A two-helix interface on a DJ-1/PfpI family protein

A proline sits in a loop of this DJ-1/PfpI family protein from Burkholderiales, offering its nonpolar ring to a 70-residue minibinder. All structures and outcomes here come from computation, not experiment.

Target: MKTRTVGFFVFDGVVLLEFAGPLQVFDVAARVAVRRGLAASPPFQPVVISRSGAAVRTREGVGIQAQASLQDHPPLDLLIVAGGALQAELAAPEVAAWLRQVAGSSEVTGSVCVGSFLLGRAGLLDQREATTHFEDTEDLRAIAPAARVSADRLWIDEGAIVTSGGFAAGIDMALHLVERLLGAEIAAETARQLEYQRRNAADRQA

Starting binder: MTQLEKEYEFKKNRAHVVYAVGTDQIEDLIANGKGTPKIMNAKAMNPIKFQQKLARIEAEYQKGKKEENQ

Predicted complex (target, then binder):
């Protein structure tokens, strides 16, 4: 079982839970896989990426050290884009270009909440089903007019592109990805170790 | 700046950025042969819908200002 590098894109005003929740899921999944003897080394390695590599402050006021920048990071097998106050990132052409480059070489590019806006701006949602926070579907439709946007599911897995609802929905999306990549037993044990009751994509409450 | 004023400015800024980005995306799709102007224009955020959104944001702000002054 090879080690997959999981990138987490953060920026000033990022929602803490939306990158930290999924990061914690992949960390626990990696520990479970090693403990079960299914991998000799952790199958996931997280890396926190900011635009310049500089520290960012979350929407909740927490300082986060980035480990890499858009220009200098290891190859990514997965990328998770969290939501937040992302208008600067949404308007920046270099962020869209970077997302296109990463999506072209990664196994999964995923989003939590309005992080889907960045994927939409980059053209990555064109001709795909996508979701976002339930309050933000109209804005996502405006940004990605060639996408099929809905709020019926908690997360939507289109293979190379995966989108989720907001906040805690990112935890369910990450557990789904663990299941897809490492199997149902590891995903179930990861959820048990997190003491997290998993939801299915169809369990989204309106 | 108060929390109410911060939220108001945030919502306005987001609405403007969404409108600008959405307009560019429609133009790009048409230019790349991925939609006809008629079909893509039906999906675009038109100027009337954009102004209505700004008016709703303004109304929410004014309501909050009134409650603070009571």
């Amino acid at each position: 079982m090879k080690t997959r590098t999981v990138g987490f894109f953060v920026f000033d005003g990022v929602v803490l839970l939306e990158f930290a929740g999924p990061l914690q899921v992949f960390d626990v999944a990696a520990r479970v896989a090693v403990r079960r003897g299914l991998a000799a080394s952790p199958p996931f390695q997280p890396v926190v990426i900011s635009r310049s590599g500089a520290a960012v402050r979350t929407r909740e006021g927490v300082g986060i050290q980035a480990q890499a920048s858009l220009q200098d990071h290891p190859p990514l097998d997965l990328l998770i884009v969290a939501g937040g106050a992302l208008q600067a990132e949404l308007a920046a052409p270099e962020v869209a270009a970077w997302l296109r480059q990463v999506a072209g070489s990664s196994e999964v590019t995923g989003s939590v909440c309005v992080g889907s806006f960045l994927l939409g701006r980059a053209g990555l949602l064109d001709q795909r089903e996508a979701t976002t926070h339930f309050e933000d579907t109209e804005d996502l439709r405006a940004i990605a007019p060639a996408a099929r946007v809905s709020a019926d599911r908690l997360w939507i897995d289109e293979g190379a592109i995966v989108t989720s609802g907001g906040f805690a929905a990112g935890i369910d999306m990450a557990l789904h990805l663990v299941e897809r990549l490492l199997g149902a037993e590891i995903a179930a044990e990861t959820a048990r170790q997190l003491e997290y009751q998993r939801r299915n994509a169809a369990d989204r409450q309106a | 700046m108060t929390q109410l004023e911060k939220e108001y400015e945030f919502k306005k800024n987001r609405a403007h950025v969404v409108y600008a980005v959405g307009t560019d995306q429609i133009e790009d799709l048409i230019a790349n042969g991925k939609g006809t102007p008629k079909i893509m224009n039906a999906k675009a955020m038109n100027p009337i819908k954009f102004q209505q959104k700004l008016a709703r944001i303004e109304a929410e702000y004014q309501k909050g200002k009134k409650e603070e002054n009571q």

The proline is the target's Pro145. Nearby, the target presents nonpolar Ile143, Leu90 and Phe117, polar Gln87, and acidic Asp136, Glu138 and Asp139. Binder positions 10 to 29 lie in the first helix, and 38 to 56 in the second. Each step edits the baseline, the best binder so far.

The first step puts asparagine in place of Phe10, which rests on the target's Ala85 and Gln87, and leucine in place of Arg56, which grazes its Glu138. Predicted affinity falls sharply. No reliable pose emerges, perhaps because a small amide cannot replace the ring's surface.

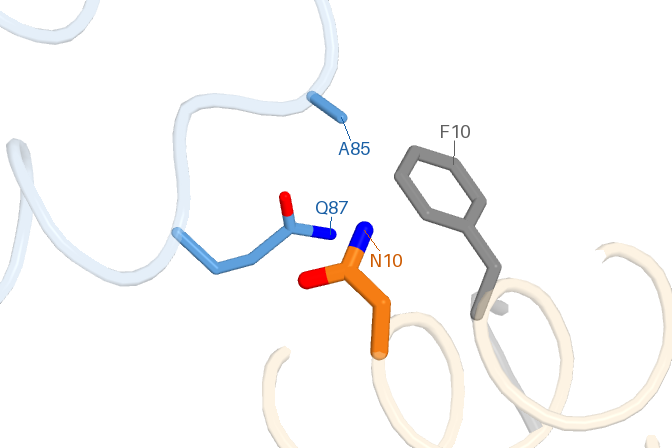
Asparagine in place of Phe10, overlaid on the earlier pose by target Ala85 and Gln87, with the old side chain gray, the new orange and the target blue. Dashes in these pictures mark polar contacts in a single prediction; a bond that most other predictions lack is treated as absent in the text.

Next comes tyrosine in place of the same Phe10, with proline in place of Lys53, the salt-bridge partner of target Asp139. This is a much poorer predicted binder. Its placement is uncertain; proline removes a charge and may disrupt the helix, so tyrosine need not be at fault.

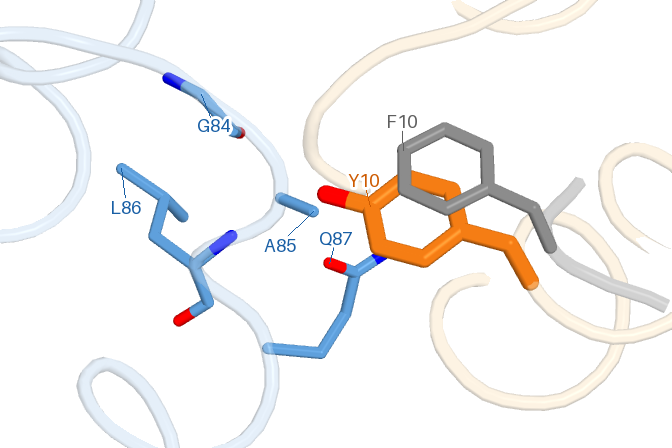
Tyrosine in place of Phe10, overlaid on the earlier pose by target Ala85 and Gln87.

Glycine in place of Ile26 accompanies isoleucine in place of Leu29. Both original residues touch target Pro145, and Leu29 also reaches Ala146. The pair is computed to be very unfavorable. No dependable pose remains, possibly because glycine uncovers the proline and loosens the helix.

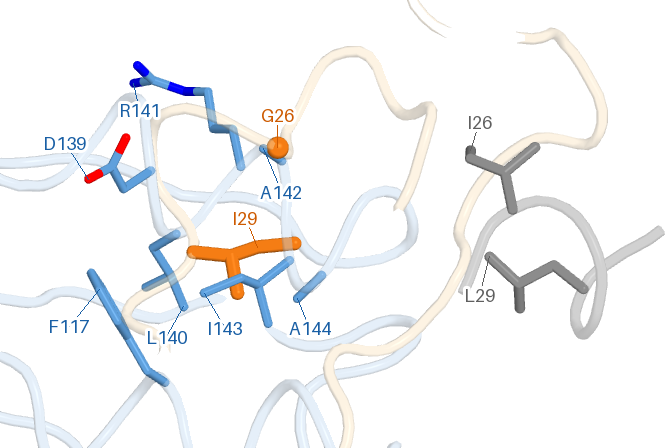
Isoleucine in place of Leu29 and glycine in place of Ile26, overlaid on the earlier pose near target Ala142 and Ile143.

Tryptophan goes in place of both Val21 and Gln25. Valine touches target Arg121 and Ile143; glutamine lies against Arg121 and Pro145 and hydrogen-bonds to the backbone of Gly120 and Ile143. Predicted affinity falls. The binder shifts, with Trp21 on target Ala91 and Trp25 on Arg121 and Ile143, suggesting too much bulk for the original fit.

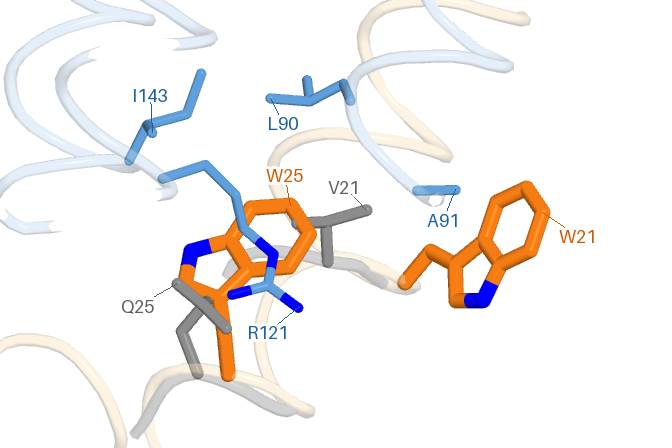
Tryptophan in place of Val21 and Gln25, with the old binder overlaid on the new pose, by target Ala91, Arg121 and Ile143.

Arginine in place of Asn13, which touches target Gln87, is paired with asparagine in place of Leu29, on the proline loop. The variant is expected to be a much stronger binder and becomes the baseline. Both new residues make only glancing contact. However, binder Ile39 now covers target Pro145 and Ala146, and binder Lys38 hydrogen-bonds to the backbone of target Ala147. Better seating of the second helix may explain the gain, though neither edit is isolated.

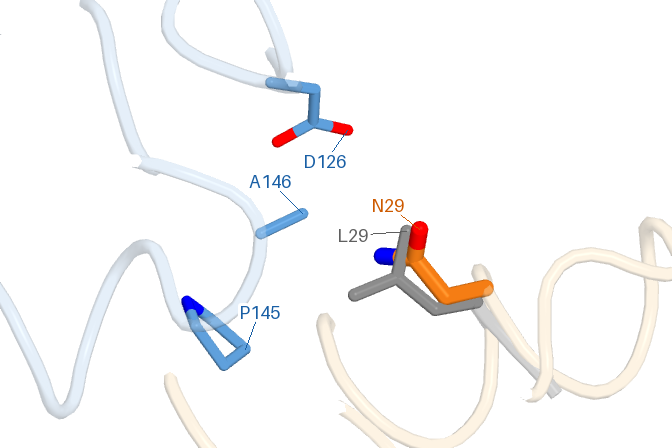
Asparagine in place of Leu29, by target Asp126, Pro145 and Ala146.

Serine in place of Ile26, on target Pro145, comes with histidine in place of Asn46, which brushes target Ala142. Predicted affinity drops steeply. Serine hardly reaches the proline, histidine finds no lasting partner, and binder Ile39 leaves the proline too. The ring seems to need a nonpolar cover.

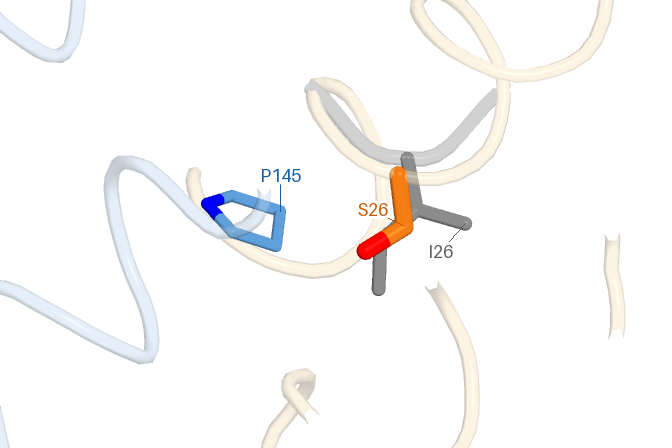
Serine in place of Ile26, by target Pro145.

The next step puts tryptophan in place of Arg14, which touches target Phe117 and pairs with Asp136 and Asp139, and arginine in place of Gly22, close to target Ala142 and Ile143. A far weaker binder is expected. The pose is unresolved; lost polar contacts and crowding are both plausible causes.

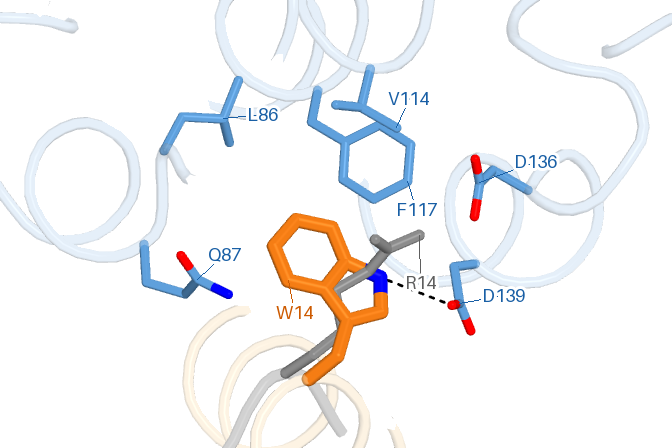
Tryptophan in place of Arg14, by target Phe117, Asp136 and Asp139.

Proline in place of Ala42, which skims target Pro145, joins alanine in place of Arg56, now salt-bridged to target Glu138. These edits are computed to be strongly unfavorable. Neither new residue holds a contact, and binder Lys38 and Ile39 lose contacts with the loop, perhaps because proline distorts their helix.

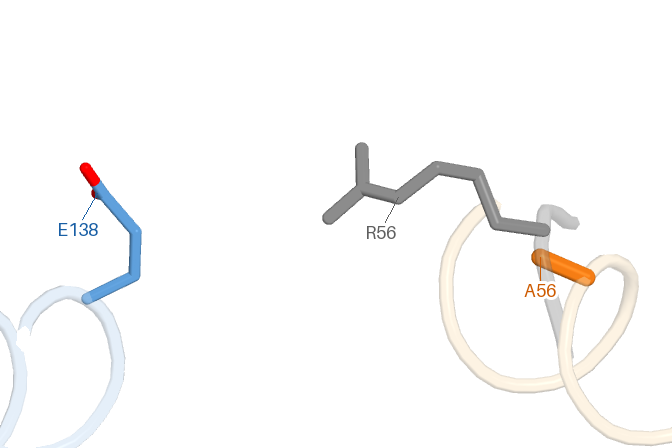
Alanine in place of Arg56, by target Glu138.

Arginine in place of Gln25, which bonds to the backbone of target Gly120, comes with tyrosine in place of Asp28, which has no regular partner. Predicted affinity falls a long way. There is no trustworthy pose, but the new arginine could be repelled by the target's Arg121.

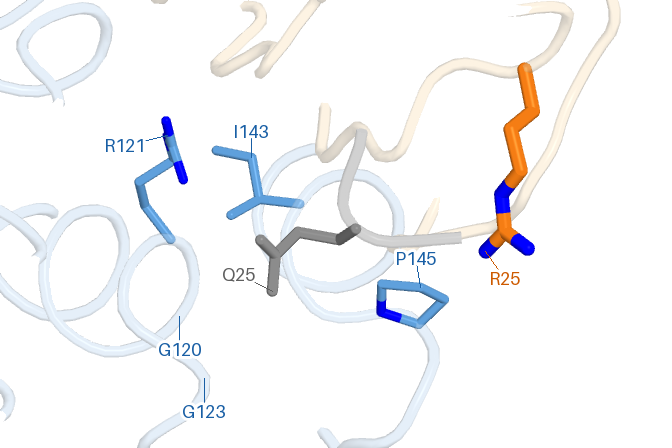
Arginine in place of Gln25, overlaid on the earlier pose by target Gly120, Arg121 and Pro145.

Glutamate in place of Lys38 and lysine in place of Arg56 alter the binder's links to the target's Ala147 backbone and Glu138, respectively. Predicted affinity is about the same, and the baseline stays. Both links vanish, so neither appears essential.

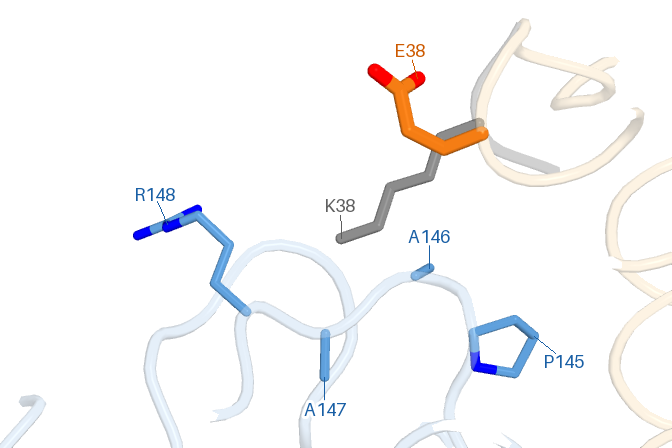
Glutamate in place of Lys38, by target Ala147 and Arg148.

Valine in place of Phe10, on target Gln87, accompanies leucine in place of Ala42, at the edge of target Pro145. The result is a poorer predicted binder. Val10 makes a backbone hydrogen bond to that glutamine and Leu42 meets the proline, but binder Val21, Gln25 and Ile39 each lose some packing, which may outweigh those gains.

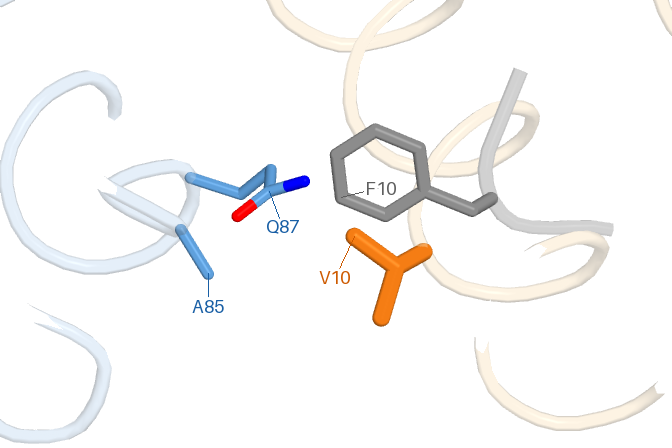
Valine in place of Phe10, by target Ala85 and Gln87.

Arginine goes in place of Val18, which lies against target Asp139 and Ile143, and glutamine in place of Asn29, lightly touching target Asp126 and Ala146. The combination is computed to be highly unfavorable. It yields no settled pose; despite the nearby acid, arginine may be too long for valine's space.

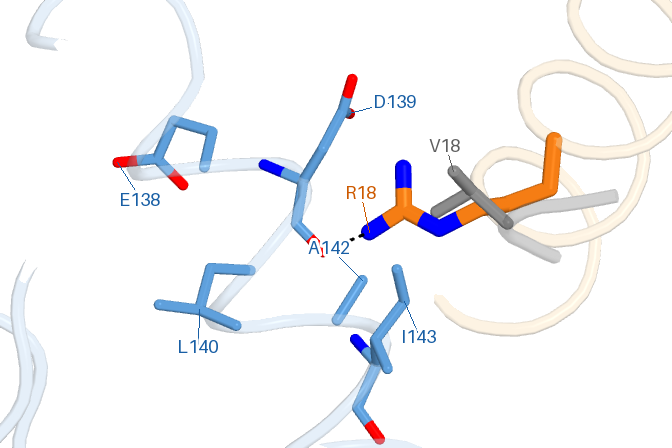
Arginine in place of Val18, by target Asp139 and Ile143.

Tryptophan in place of Gly22, beside target Ala142 and Ile143, is combined with lysine in place of Arg56, the partner of target Glu138. Predicted affinity plunges. No credible pose is found. Since Lys56 was tolerated earlier, a clash from tryptophan is the likelier cause.

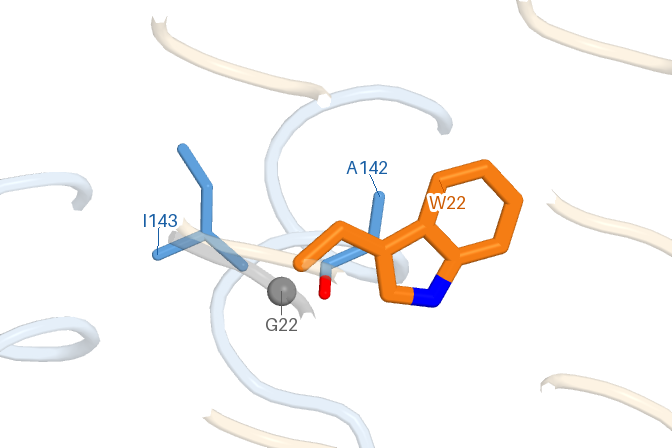
Tryptophan in place of Gly22, by target Ala142 and Ile143.

Asparagine in place of the same Gly22 comes with glutamate in place of Lys38, which bonds to target Ala147. This too is a much poorer predicted binder. The pose is again uncertain, and because Glu38 was tolerated before, even a modest side chain seems too large at position 22.

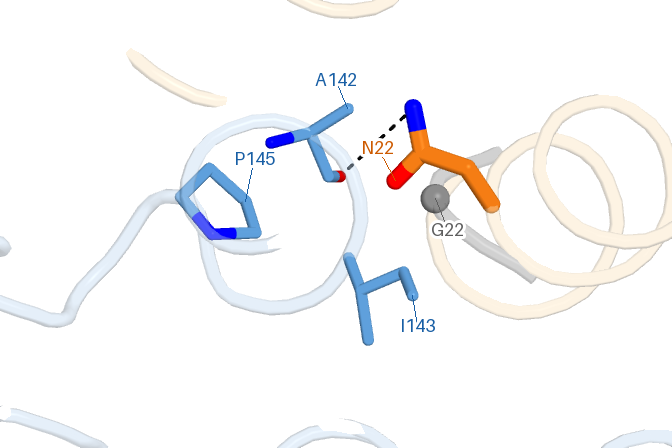
Asparagine in place of Gly22, by target Ala142, Ile143 and Pro145.

Asparagine returns in place of Arg13, which grazes target Gln87 and Ala88, alongside glutamine in place of Arg56, paired with target Glu138. A much weaker binder is expected. Asn13 brushes the target's Gln87, Gln56 has no stable partner, and the binder shifts, pulling its Val21 off target Leu90 and Ile143. That lost packing may be the cost, though its trigger is unclear.

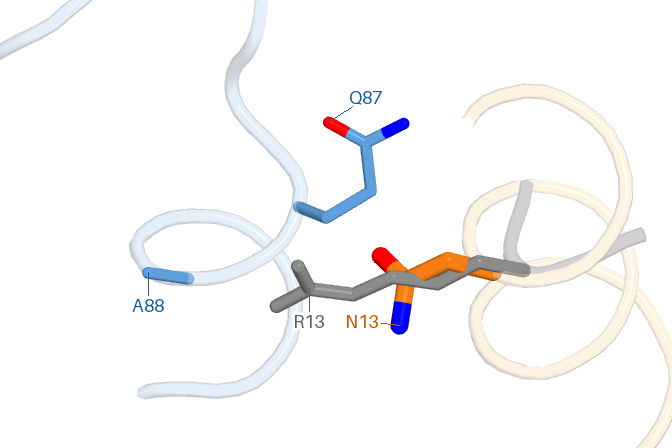
Asparagine in place of Arg13, by target Gln87 and Ala88.

Histidine in place of Gln25, bonded to target Gly120, joins tyrosine in place of Ile39, on target Pro145 and Ala146. Predicted affinity holds level, and the baseline is kept. His25 hydrogen-bonds to target Asp126 instead, while Tyr39 covers the same loop residues, so each apparently fills a similar role.

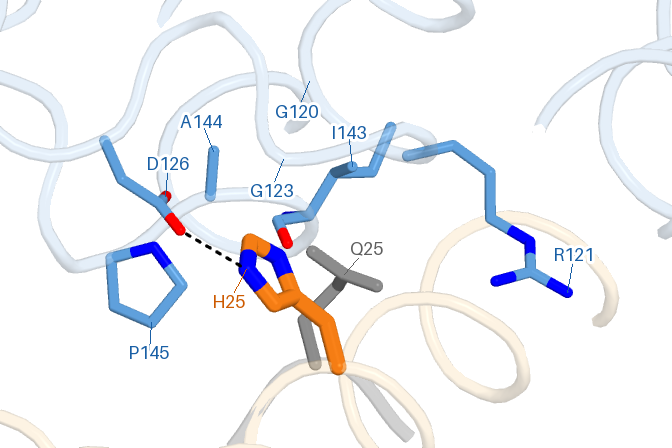
Histidine in place of Gln25, by target Gly120, Arg121 and Asp126.

Glutamate in place of Arg13, near target Gln87 and Ala88, is paired with histidine in place of Asn46, near target Ala142. Predicted affinity rises, and both edits are kept. Glu13 settles against the target's Gln87, while His46 remains peripheral. Binder Arg14 trades its salt bridges for hydrogen bonds to target Gln87 and the Gly84 backbone. A closer fit around that glutamine may account for the gain, though the edits cannot be separated.

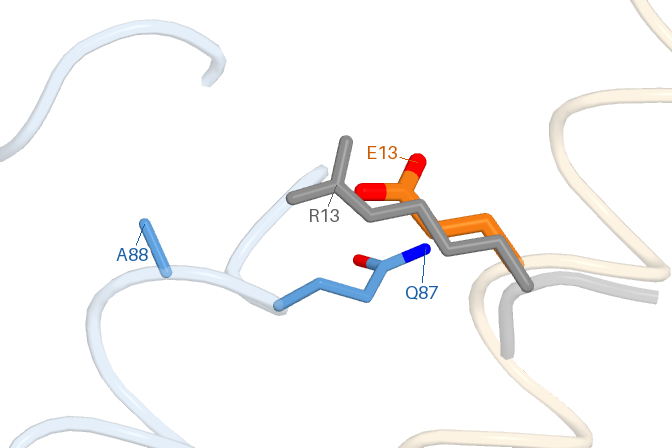
Glutamate in place of Arg13, by target Gln87 and Ala88.

This design is the best overall. Carrying Glu13, Asn29 and His46, it has a confidently modelled interface and is expected to be a much stronger binder than the start.

Final binder: MTQLEKEYEFKKERAHVVYAVGTDQIEDNIANGKGTPKIMNAKAMHPIKFQQKLARIEAEYQKGKKEENQ

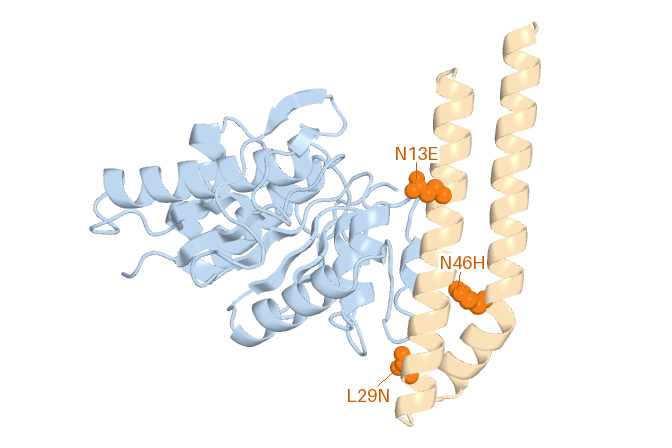
The final complex, with the target pale blue, the binder pale orange and side chains that differ from the start as orange spheres.

The predictions favor a closely fitted first helix. Around the target's Gln87, they favor binder Phe10, Glu13 and a hydrogen-bonding Arg14. Compact nonpolar side chains at binder positions 17, 18 and 21 suit target Leu90 and Ile143, with glycine at 22 allowing close approach. Target Pro145 is best covered by binder Ile26 and an isoleucine or tyrosine at 39. Position 25 takes a moderately sized hydrogen-bonding residue, asparagine suits 29, and Lys53 keeps a salt bridge to target Asp139.

Because the edits came in pairs, single preferences remain inferences. The predictions discourage bulk at binder positions 18, 21 and 22, smaller residues at 10 and 26, arginine at 25, and proline in the second helix.